Side-chain recognition between a helical minibinder and an ADP ribosyltransferase domain-containing protein

The starting design is a helical minibinder of 68 residues, and modelling gives it no reliable position on its target, an ADP ribosyltransferase domain-containing protein from Ligilactobacillus. None of the binders described here has been made or assayed; their structures and binding effects are all computed.

Target sequence, possibly a single domain of the protein: MLFSDFEEATVTLVTNLDNAIDKLPKYSSKSPLYRSYSNGLGFDSMKFVIDVGNKGGLSDSAFFSTSTDIYDPNDDLRVIILKSKSGAVLGKYDETEEKEVTFSKNTVFKVVKCYTERRENDKMVPIIEVTEVE

Starting design: SLKFRQYRIRVMRLAVKQAKSILKTGGDKEEFINVAKTTLTLIKYNIKAGSKEAKVIKRKLIKVLKAA

This is the structural model for those sequences.
Amino acid sequence: MLFSDFEEATVTLVTNLDNAIDKLPKYSSKSPLYRSYSNGLGFDSMKFVIDVGNKGGLSDSAFFSTSTDIYDPNDDLRVIILKSKSGAVLGKYDETEEKEVTFSKNTVFKVVKCYTERRENDKMVPIIEVTEVE
Amino acid sequence: SLKFRQYRIRVMRLAVKQAKSILKTGGDKEEFINVAKTTLTLIKYNIKAGSKEAKVIKRKLIKVLKAA
Repeated sequence: MLFSDFEEATVTLVTNLDNAIDKLPKYSSKSPLYRSYSNGLGFDSMKFVIDVGNKGGLSDSAFFSTSTDIYDPNDDLRVIILKSKSGAVLGKYDETEEKEVTFSKNTVFKVVKCYTERRENDKMVPIIEVTEVE
Repeated sequence: SLKFRQYRIRVMRLAVKQAKSILKTGGDKEEFINVAKTTLTLIKYNIKAGSKEAKVIKRKLIKVLKAA
């Protein structure tokens, strides 16, 4: 009906998701986490690199989902999280099942290193290594 | 707008995954109920607005609720 009704319901759900993330088991391994992006209507890897460079980090007003695996070897940009403090494991699984680690909205990551990785056919893909800030 | 609709779909999908994870990890029942109730509310609004994706998400959430 009203735009404000949608907004209120969305904010309420997001608040409840934040509260639930706080109480879920945290990712405690020293192994990195990975987030892959592919270029398209909703994502521009060059703009993303520029924005991250201008800010000196990344933060998202939405939840940030990552994986313990490199799940998209043909991505157009990859974020590698070297150190997770608050990432919530969305379930305890053995090695073959769900591997998602999700960060609450507004979690801040500091850039540690940004470089390009050569892929097949000389495609150069930005890699952004980050660490979660306390 | 299209960006707001896509954002709501993304949030509702995440909510189903979180509800499932809370059950599997023996997590807080109150958080499970809060996530489930508020997700159903948002799903209802999006179905009323014609979202086919919200109908699919509802079916997935009902499966999680039946397993609880």

Each design makes one substitution in the parent sequence, meaning the best binder up to that point, and is compared with it. Substitutions always refer to the binder.

1. With p.Tyr45Asn, in the second helix, the design is predicted to bind more weakly than the starting sequence, which remains the parent. A large aromatic side chain gives way to a small polar amide. Neither version can be placed reliably on the target, so no particular contact explains the loss.

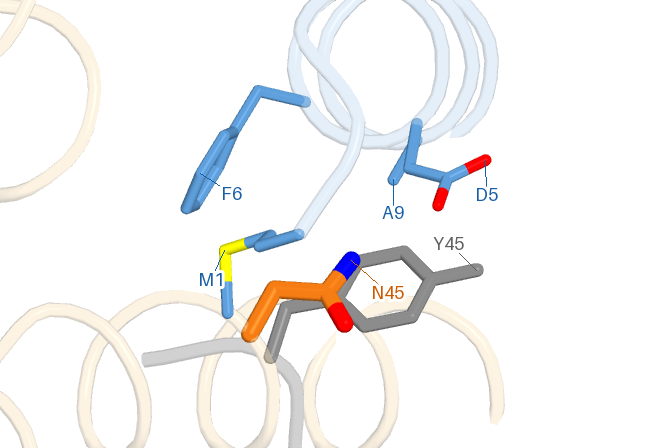
The p.Tyr45Asn site, with the old side chain in gray, the new one in orange, and target residues Met1, Asp5, Phe6 and Ala9 in blue. Here and below, any dashes link polar atoms that lie close in one sampled model; some don't hold up in repeat predictions, and the text doesn't count them.

2. The design carrying p.Val11Leu, in the first helix, is predicted to bind far more tightly and becomes the parent sequence. The previously uncertain complex now has a defined arrangement, with binder Leu11 nestled among target Leu13, Val14, Leu17 and Phe63. Leucine extends one carbon farther than valine, which probably lets it fill this hydrophobic patch and shield it from water.

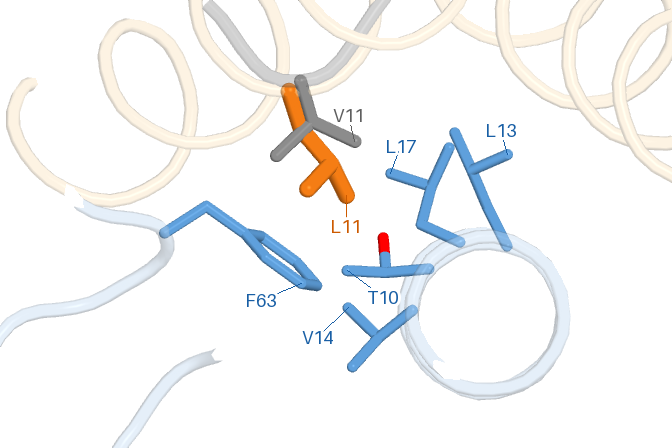
Substitution p.Val11Leu among target Thr10, Leu13, Val14, Leu17 and Phe63.

3. Tighter binding is predicted for p.Glu31Asp, in the second helix, and the substitution is carried forward. Glutamate lies against target Asn19 and Lys23, whereas aspartate lies against Ala20 and Lys23, and both form a salt bridge with the lysine. The shorter side chain may fit the target helix more neatly. The gain comes despite the loss of a hydrogen bond from binder Ser21 to the backbone of target Leu90.

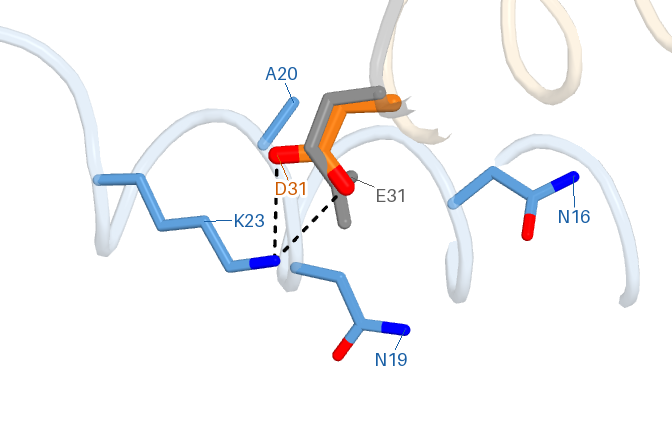
Substitution p.Glu31Asp beside target Asn16, Asn19, Ala20 and Lys23.

4. Introducing p.Leu42Trp into the second helix gives a design predicted to bind far more weakly, so leucine stays. Leucine only grazes target Phe6, Ala9, Thr10 and Leu13, while tryptophan presses against them and hydrogen-bonds to Thr10. Elsewhere, however, binder Leu11 loses contact with target Val14, binder Ala15 with target Leu13, and binder Asp31 with target Ala20. The bulky indole appears to act as a wedge, gaining local contact at the expense of the wider fit.

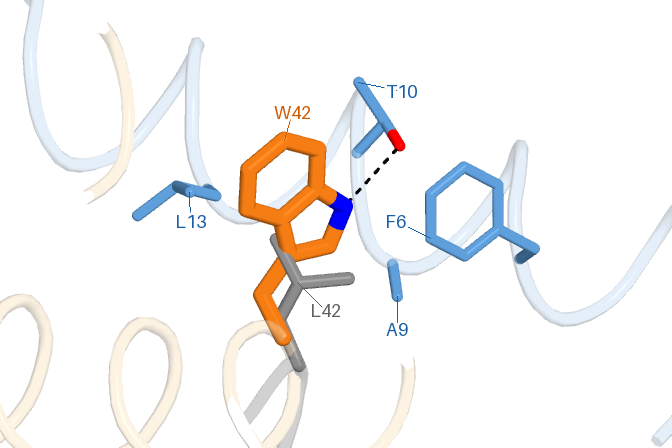
Substitution p.Leu42Trp with target Phe6, Ala9, Thr10 and Leu13.

5. The p.Val35Tyr design, altered in the second helix, is predicted to bind much more weakly and is set aside. Binder Val35 rests against target Asn16 and Leu17, but with tyrosine the binder has no dependable placement. A phenol ring is probably too large for the space that valine occupies.

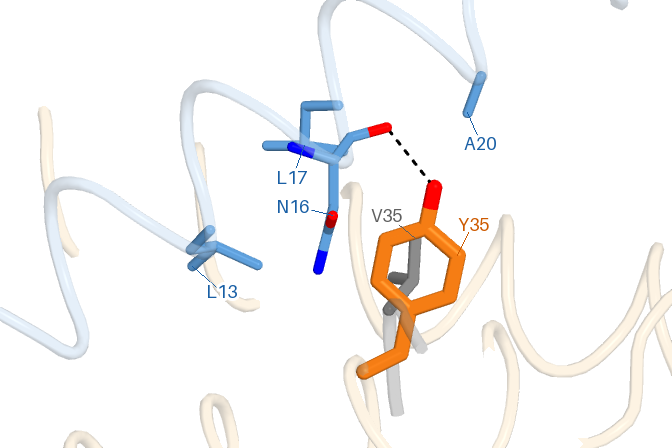
Substitution p.Val35Tyr facing target Leu13, Asn16, Leu17 and Ala20.

6. In the first helix, p.Ala15Val leads to far weaker predicted binding, and the parent sequence is retained. The alanine methyl group meets target Leu13 and Leu17, whereas the valine design yields no well-defined complex. Although these neighbors are hydrophobic, they seem to leave no room for a branched side chain. Valine also favors helices less than alanine does.

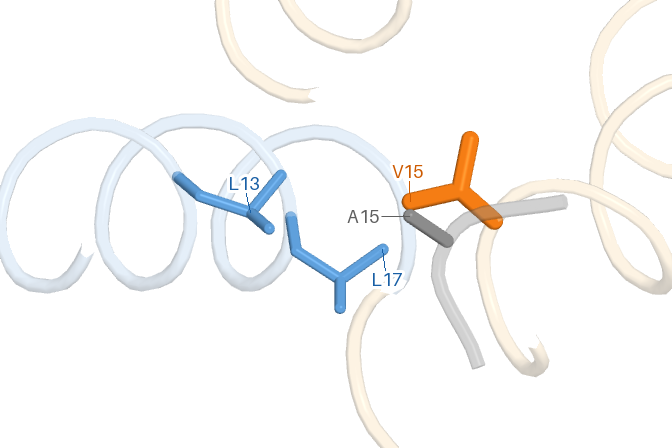
Substitution p.Ala15Val opposite target Leu13 and Leu17.

7. With p.Leu11Phe, the binder is predicted to bind far more weakly, and Leu11 is kept. The fit of leucine against target Leu13, Val14, Leu17 and Phe63 gives way to an uncertain placement of the whole binder. Both the smaller valine and the larger, flat phenylalanine fare poorly at this first-helix position, suggesting that the patch selects for size and shape as well as hydrophobicity.

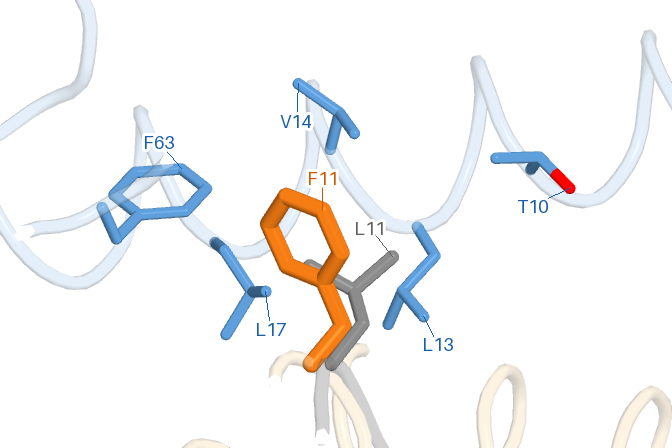
Substitution p.Leu11Phe among target Thr10, Leu13, Val14, Leu17 and Phe63.

8. Predicted binding is essentially unchanged by p.Thr41Ile, in the second helix, and the substitution is not adopted. Threonine and isoleucine each merely brush target Ala9. Added hydrophobicity presumably earns little where so little target surface is within reach.

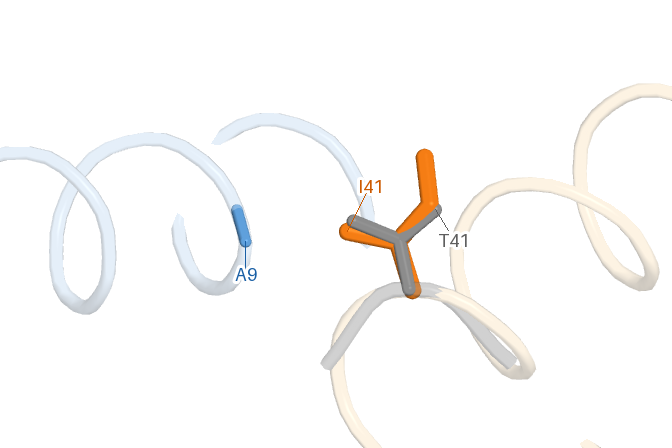
Substitution p.Thr41Ile near target Ala9.

9. The design with p.Val35Pro is predicted to bind much more weakly, leaving the parent sequence as it is. Valine sits against target Asn16 and Leu17, while the proline design cannot be positioned with confidence. Proline lacks the backbone amide hydrogen needed for helical hydrogen bonding and may distort the second helix. Taken with the tyrosine result, this suggests a need for a compact side chain on a regular helix.

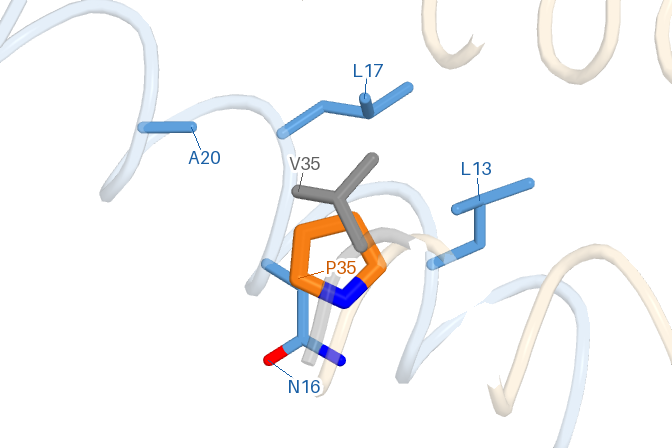
Substitution p.Val35Pro facing target Leu13, Asn16, Leu17 and Ala20.

10. Making p.Gln18Val in the first helix produces a design predicted to bind far more tightly, and it becomes the parent sequence. Glutamine and valine both contact target Leu17, Ile21 and Leu90, so the likely difference is chemical. These aliphatic side chains offer no hydrogen bonds to repay an amide for shedding its water, whereas valine can be buried among them without that penalty.

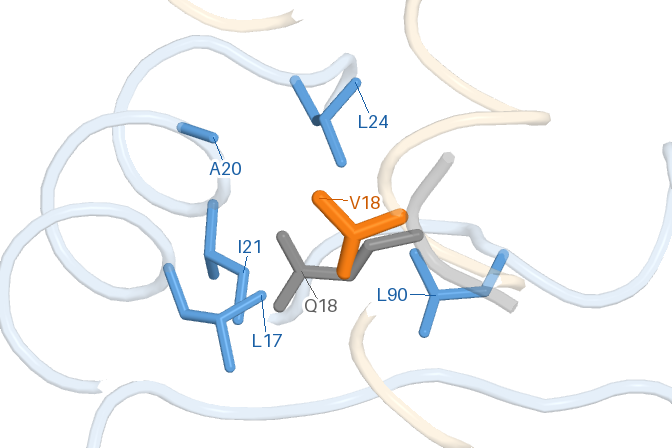
Substitution p.Gln18Val with target Leu17, Ala20, Ile21, Leu24 and Leu90.

11. The p.Arg8Phe design is predicted to bind about as tightly as the parent sequence, which is retained. This first-helix arginine lies against target Phe6, and phenylalanine reaches Thr10 as well. Contacts also appear between binder Ser21 and target Leu90, and between binder Leu42 and target Phe6. The contacts alone do not explain why these additions bring no benefit.

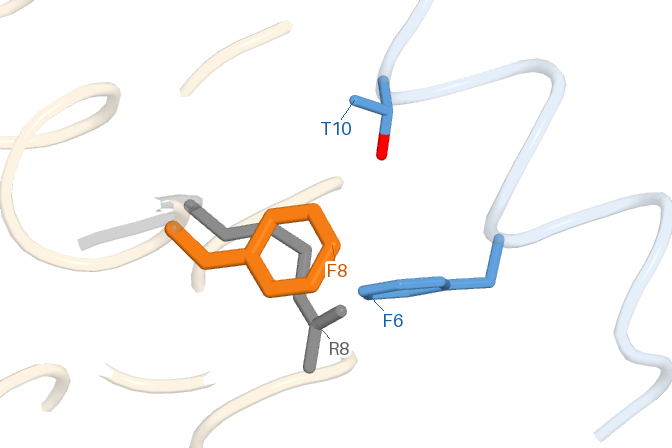
Substitution p.Arg8Phe beside target Phe6 and Thr10.

12. With p.Tyr45Leu, predicted binding stays about level, and tyrosine remains in the second helix. Its side chain spans target Met1, Asp5, Phe6 and Ala9. Leucine keeps all but Ala9, while binder Lys20 gains a salt bridge to target Asp94. Since asparagine is unfavorable here, albeit in the starting background, the position may need a sizable nonpolar surface without requiring a ring.

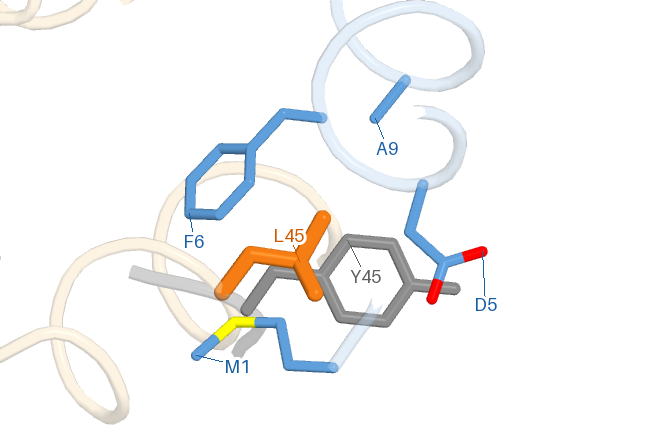
Substitution p.Tyr45Leu with target Met1, Asp5, Phe6 and Ala9.

13. Removing a charge through p.Asp31Asn makes little difference to predicted binding, and Asp31 stays. Asparagine still touches target Ala20 but loses the contact and salt bridge with target Lys23. Because glutamate forms that bridge yet does less well than aspartate, a short side chain seems to matter more here than a negative charge.

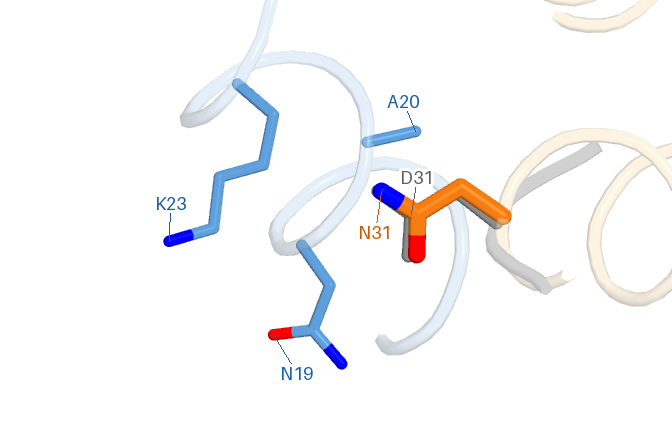
Substitution p.Asp31Asn beside target Asn19, Ala20 and Lys23.

14. The first-helix substitution p.Lys20Met leaves predicted affinity much the same and is not carried forward. Lysine makes only glancing contact with target Tyr93, and methionine has no persistent partner, although binder Ser21 now meets target Leu90. Binder position 20 appears peripheral to the interface.

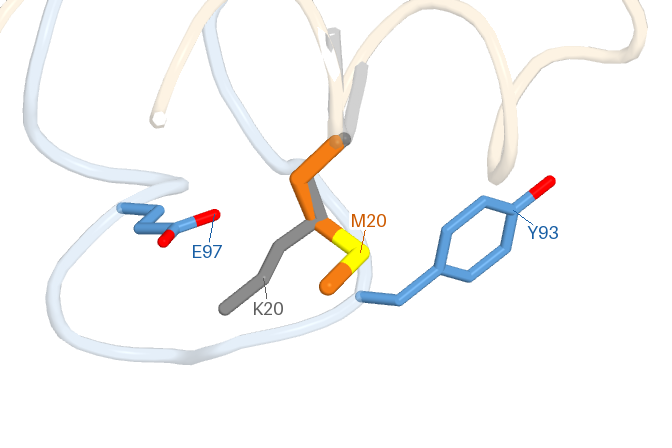
Substitution p.Lys20Met near target Tyr93 and Glu97.

15. A design bearing p.Ser21Ala, in the first helix, is predicted to bind much like the parent sequence and does not replace it. Either side chain rests against target Leu24 and Tyr93. The serine hydroxyl thus seems dispensable, consistent with the tolerated loss of its hydrogen bond in design 3.

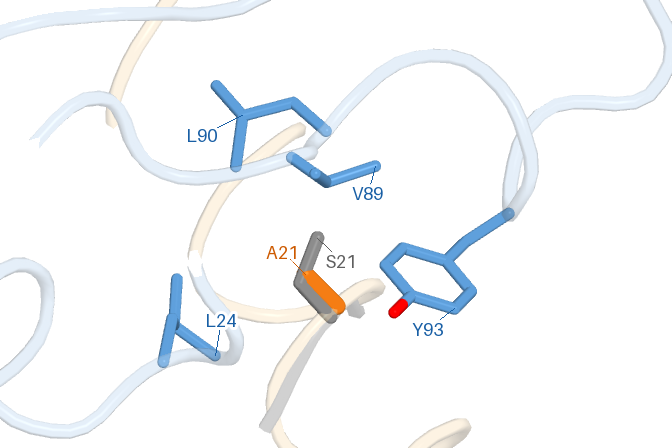
Substitution p.Ser21Ala with target Leu24, Val89, Leu90 and Tyr93.

16. No appreciable change in binding is predicted for p.Lys24Arg, late in the first helix, so lysine is kept. Both long, positively charged side chains lie against target Tyr93 and probably serve the same role. A salt bridge appears between binder Lys20 and target Asp94 without evident net benefit.

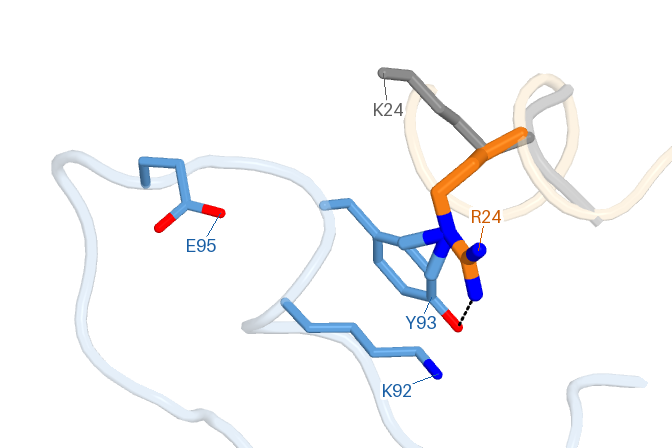
Substitution p.Lys24Arg beside target Lys92, Tyr93 and Glu95.

17. The p.Lys48Tyr design is predicted to bind with similar strength, and the parent sequence stands. At this second-helix position, lysine and tyrosine both contact target Met1. A residue at the end of a chain is often mobile and may offer an aromatic ring little firm support.

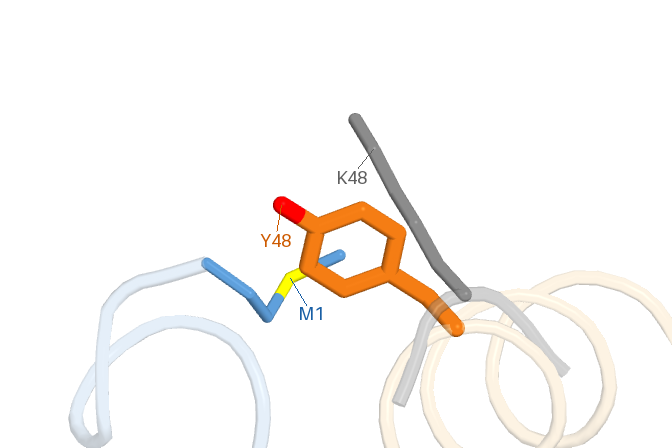
Substitution p.Lys48Tyr next to target Met1.

18. In the loop between the helices, p.Asp28Trp has a roughly neutral effect on predicted binding and is not retained. Aspartate forms a salt bridge with target Lys23, while tryptophan leans against that lysine instead. The interactions may be of similar value, or neither may contribute much.

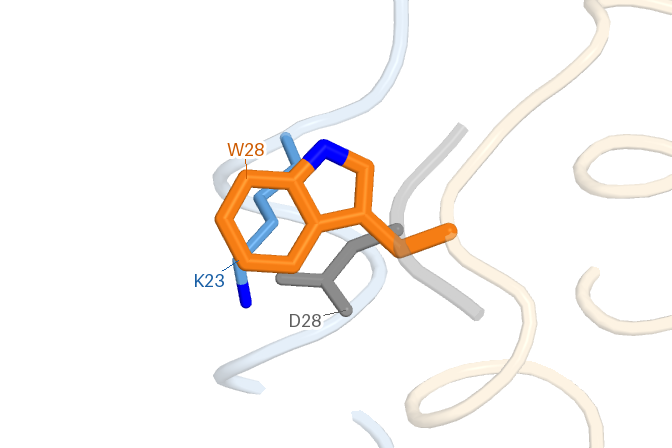
Substitution p.Asp28Trp next to target Lys23.

19. With p.Asn34Met, in the second helix, predicted binding is about the same, and asparagine stays. Both residues contact target Asn16 and hydrogen-bond to it through the backbone, which may explain the tolerance. Elsewhere, binder Lys20 gains a salt bridge to target Asp94, binder Lys24 a hydrogen bond to the backbone of target Tyr93, and binder Asp31 a hydrogen bond to target Asn19. Such polar contacts compete with water and may yield little overall.

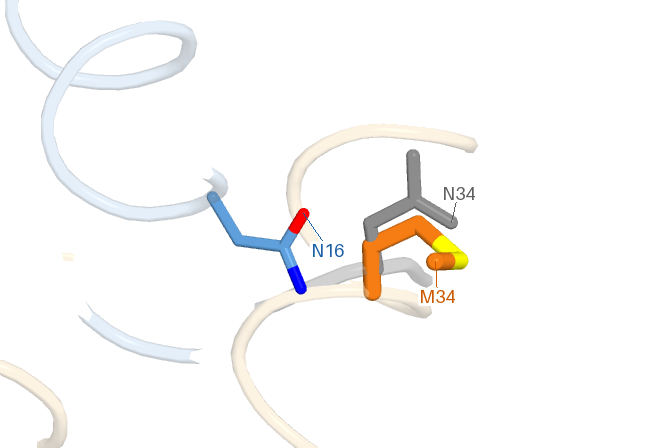
Substitution p.Asn34Met beside target Asn16.

The best design of the series combines p.Val11Leu, p.Gln18Val and p.Glu31Asp. It has a confidently modelled interface and is predicted to bind far more tightly than the starting design.

Final sequence: SLKFRQYRIRLMRLAVKVAKSILKTGGDKEDFINVAKTTLTLIKYNIKAGSKEAKVIKRKLIKVLKAA

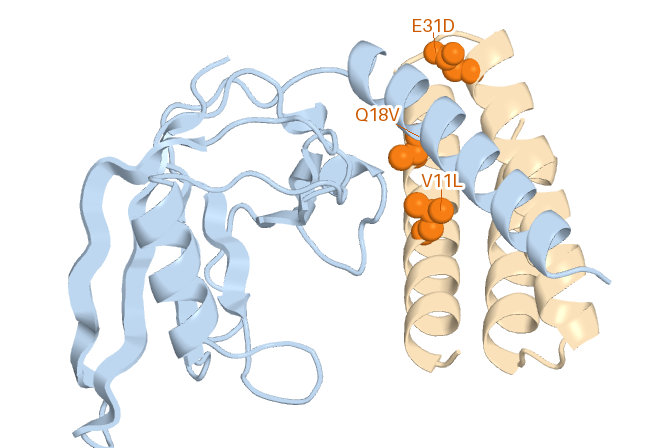
The whole final complex, with the target in pale blue, the binder in pale orange, and the side chains of binder Leu11, Val18 and Asp31 as orange spheres.

The predictions favor a binder that closely matches the hydrophobic surface formed by target Leu13, Val14, Leu17, Ile21, Phe63 and Leu90. On the binder's first helix, this means a medium-sized aliphatic leucine at position 11, a small alanine at 15 and a nonpolar valine at 18. On the second helix, they favor a compact valine at 35, no more than moderate bulk at 42, a short aspartate or asparagine at 31, and tyrosine or leucine at 45. Binder Leu14, Lys17, Thr25 and Thr38 also meet the target in the model, but their importance is unexamined.

The predictions disfavor extra bulk at binder positions 11, 15, 35 and 42, too short a side chain at 11, proline at 35, and a polar amide at 18 or, less certainly, at 45. The substitutions tried at binder positions 8, 20, 21, 24, 28, 34, 41 and 48 change little, even when new contacts appear. For this target, the largest predicted gains come from nonpolar side chains of well-matched size at the center of the interface.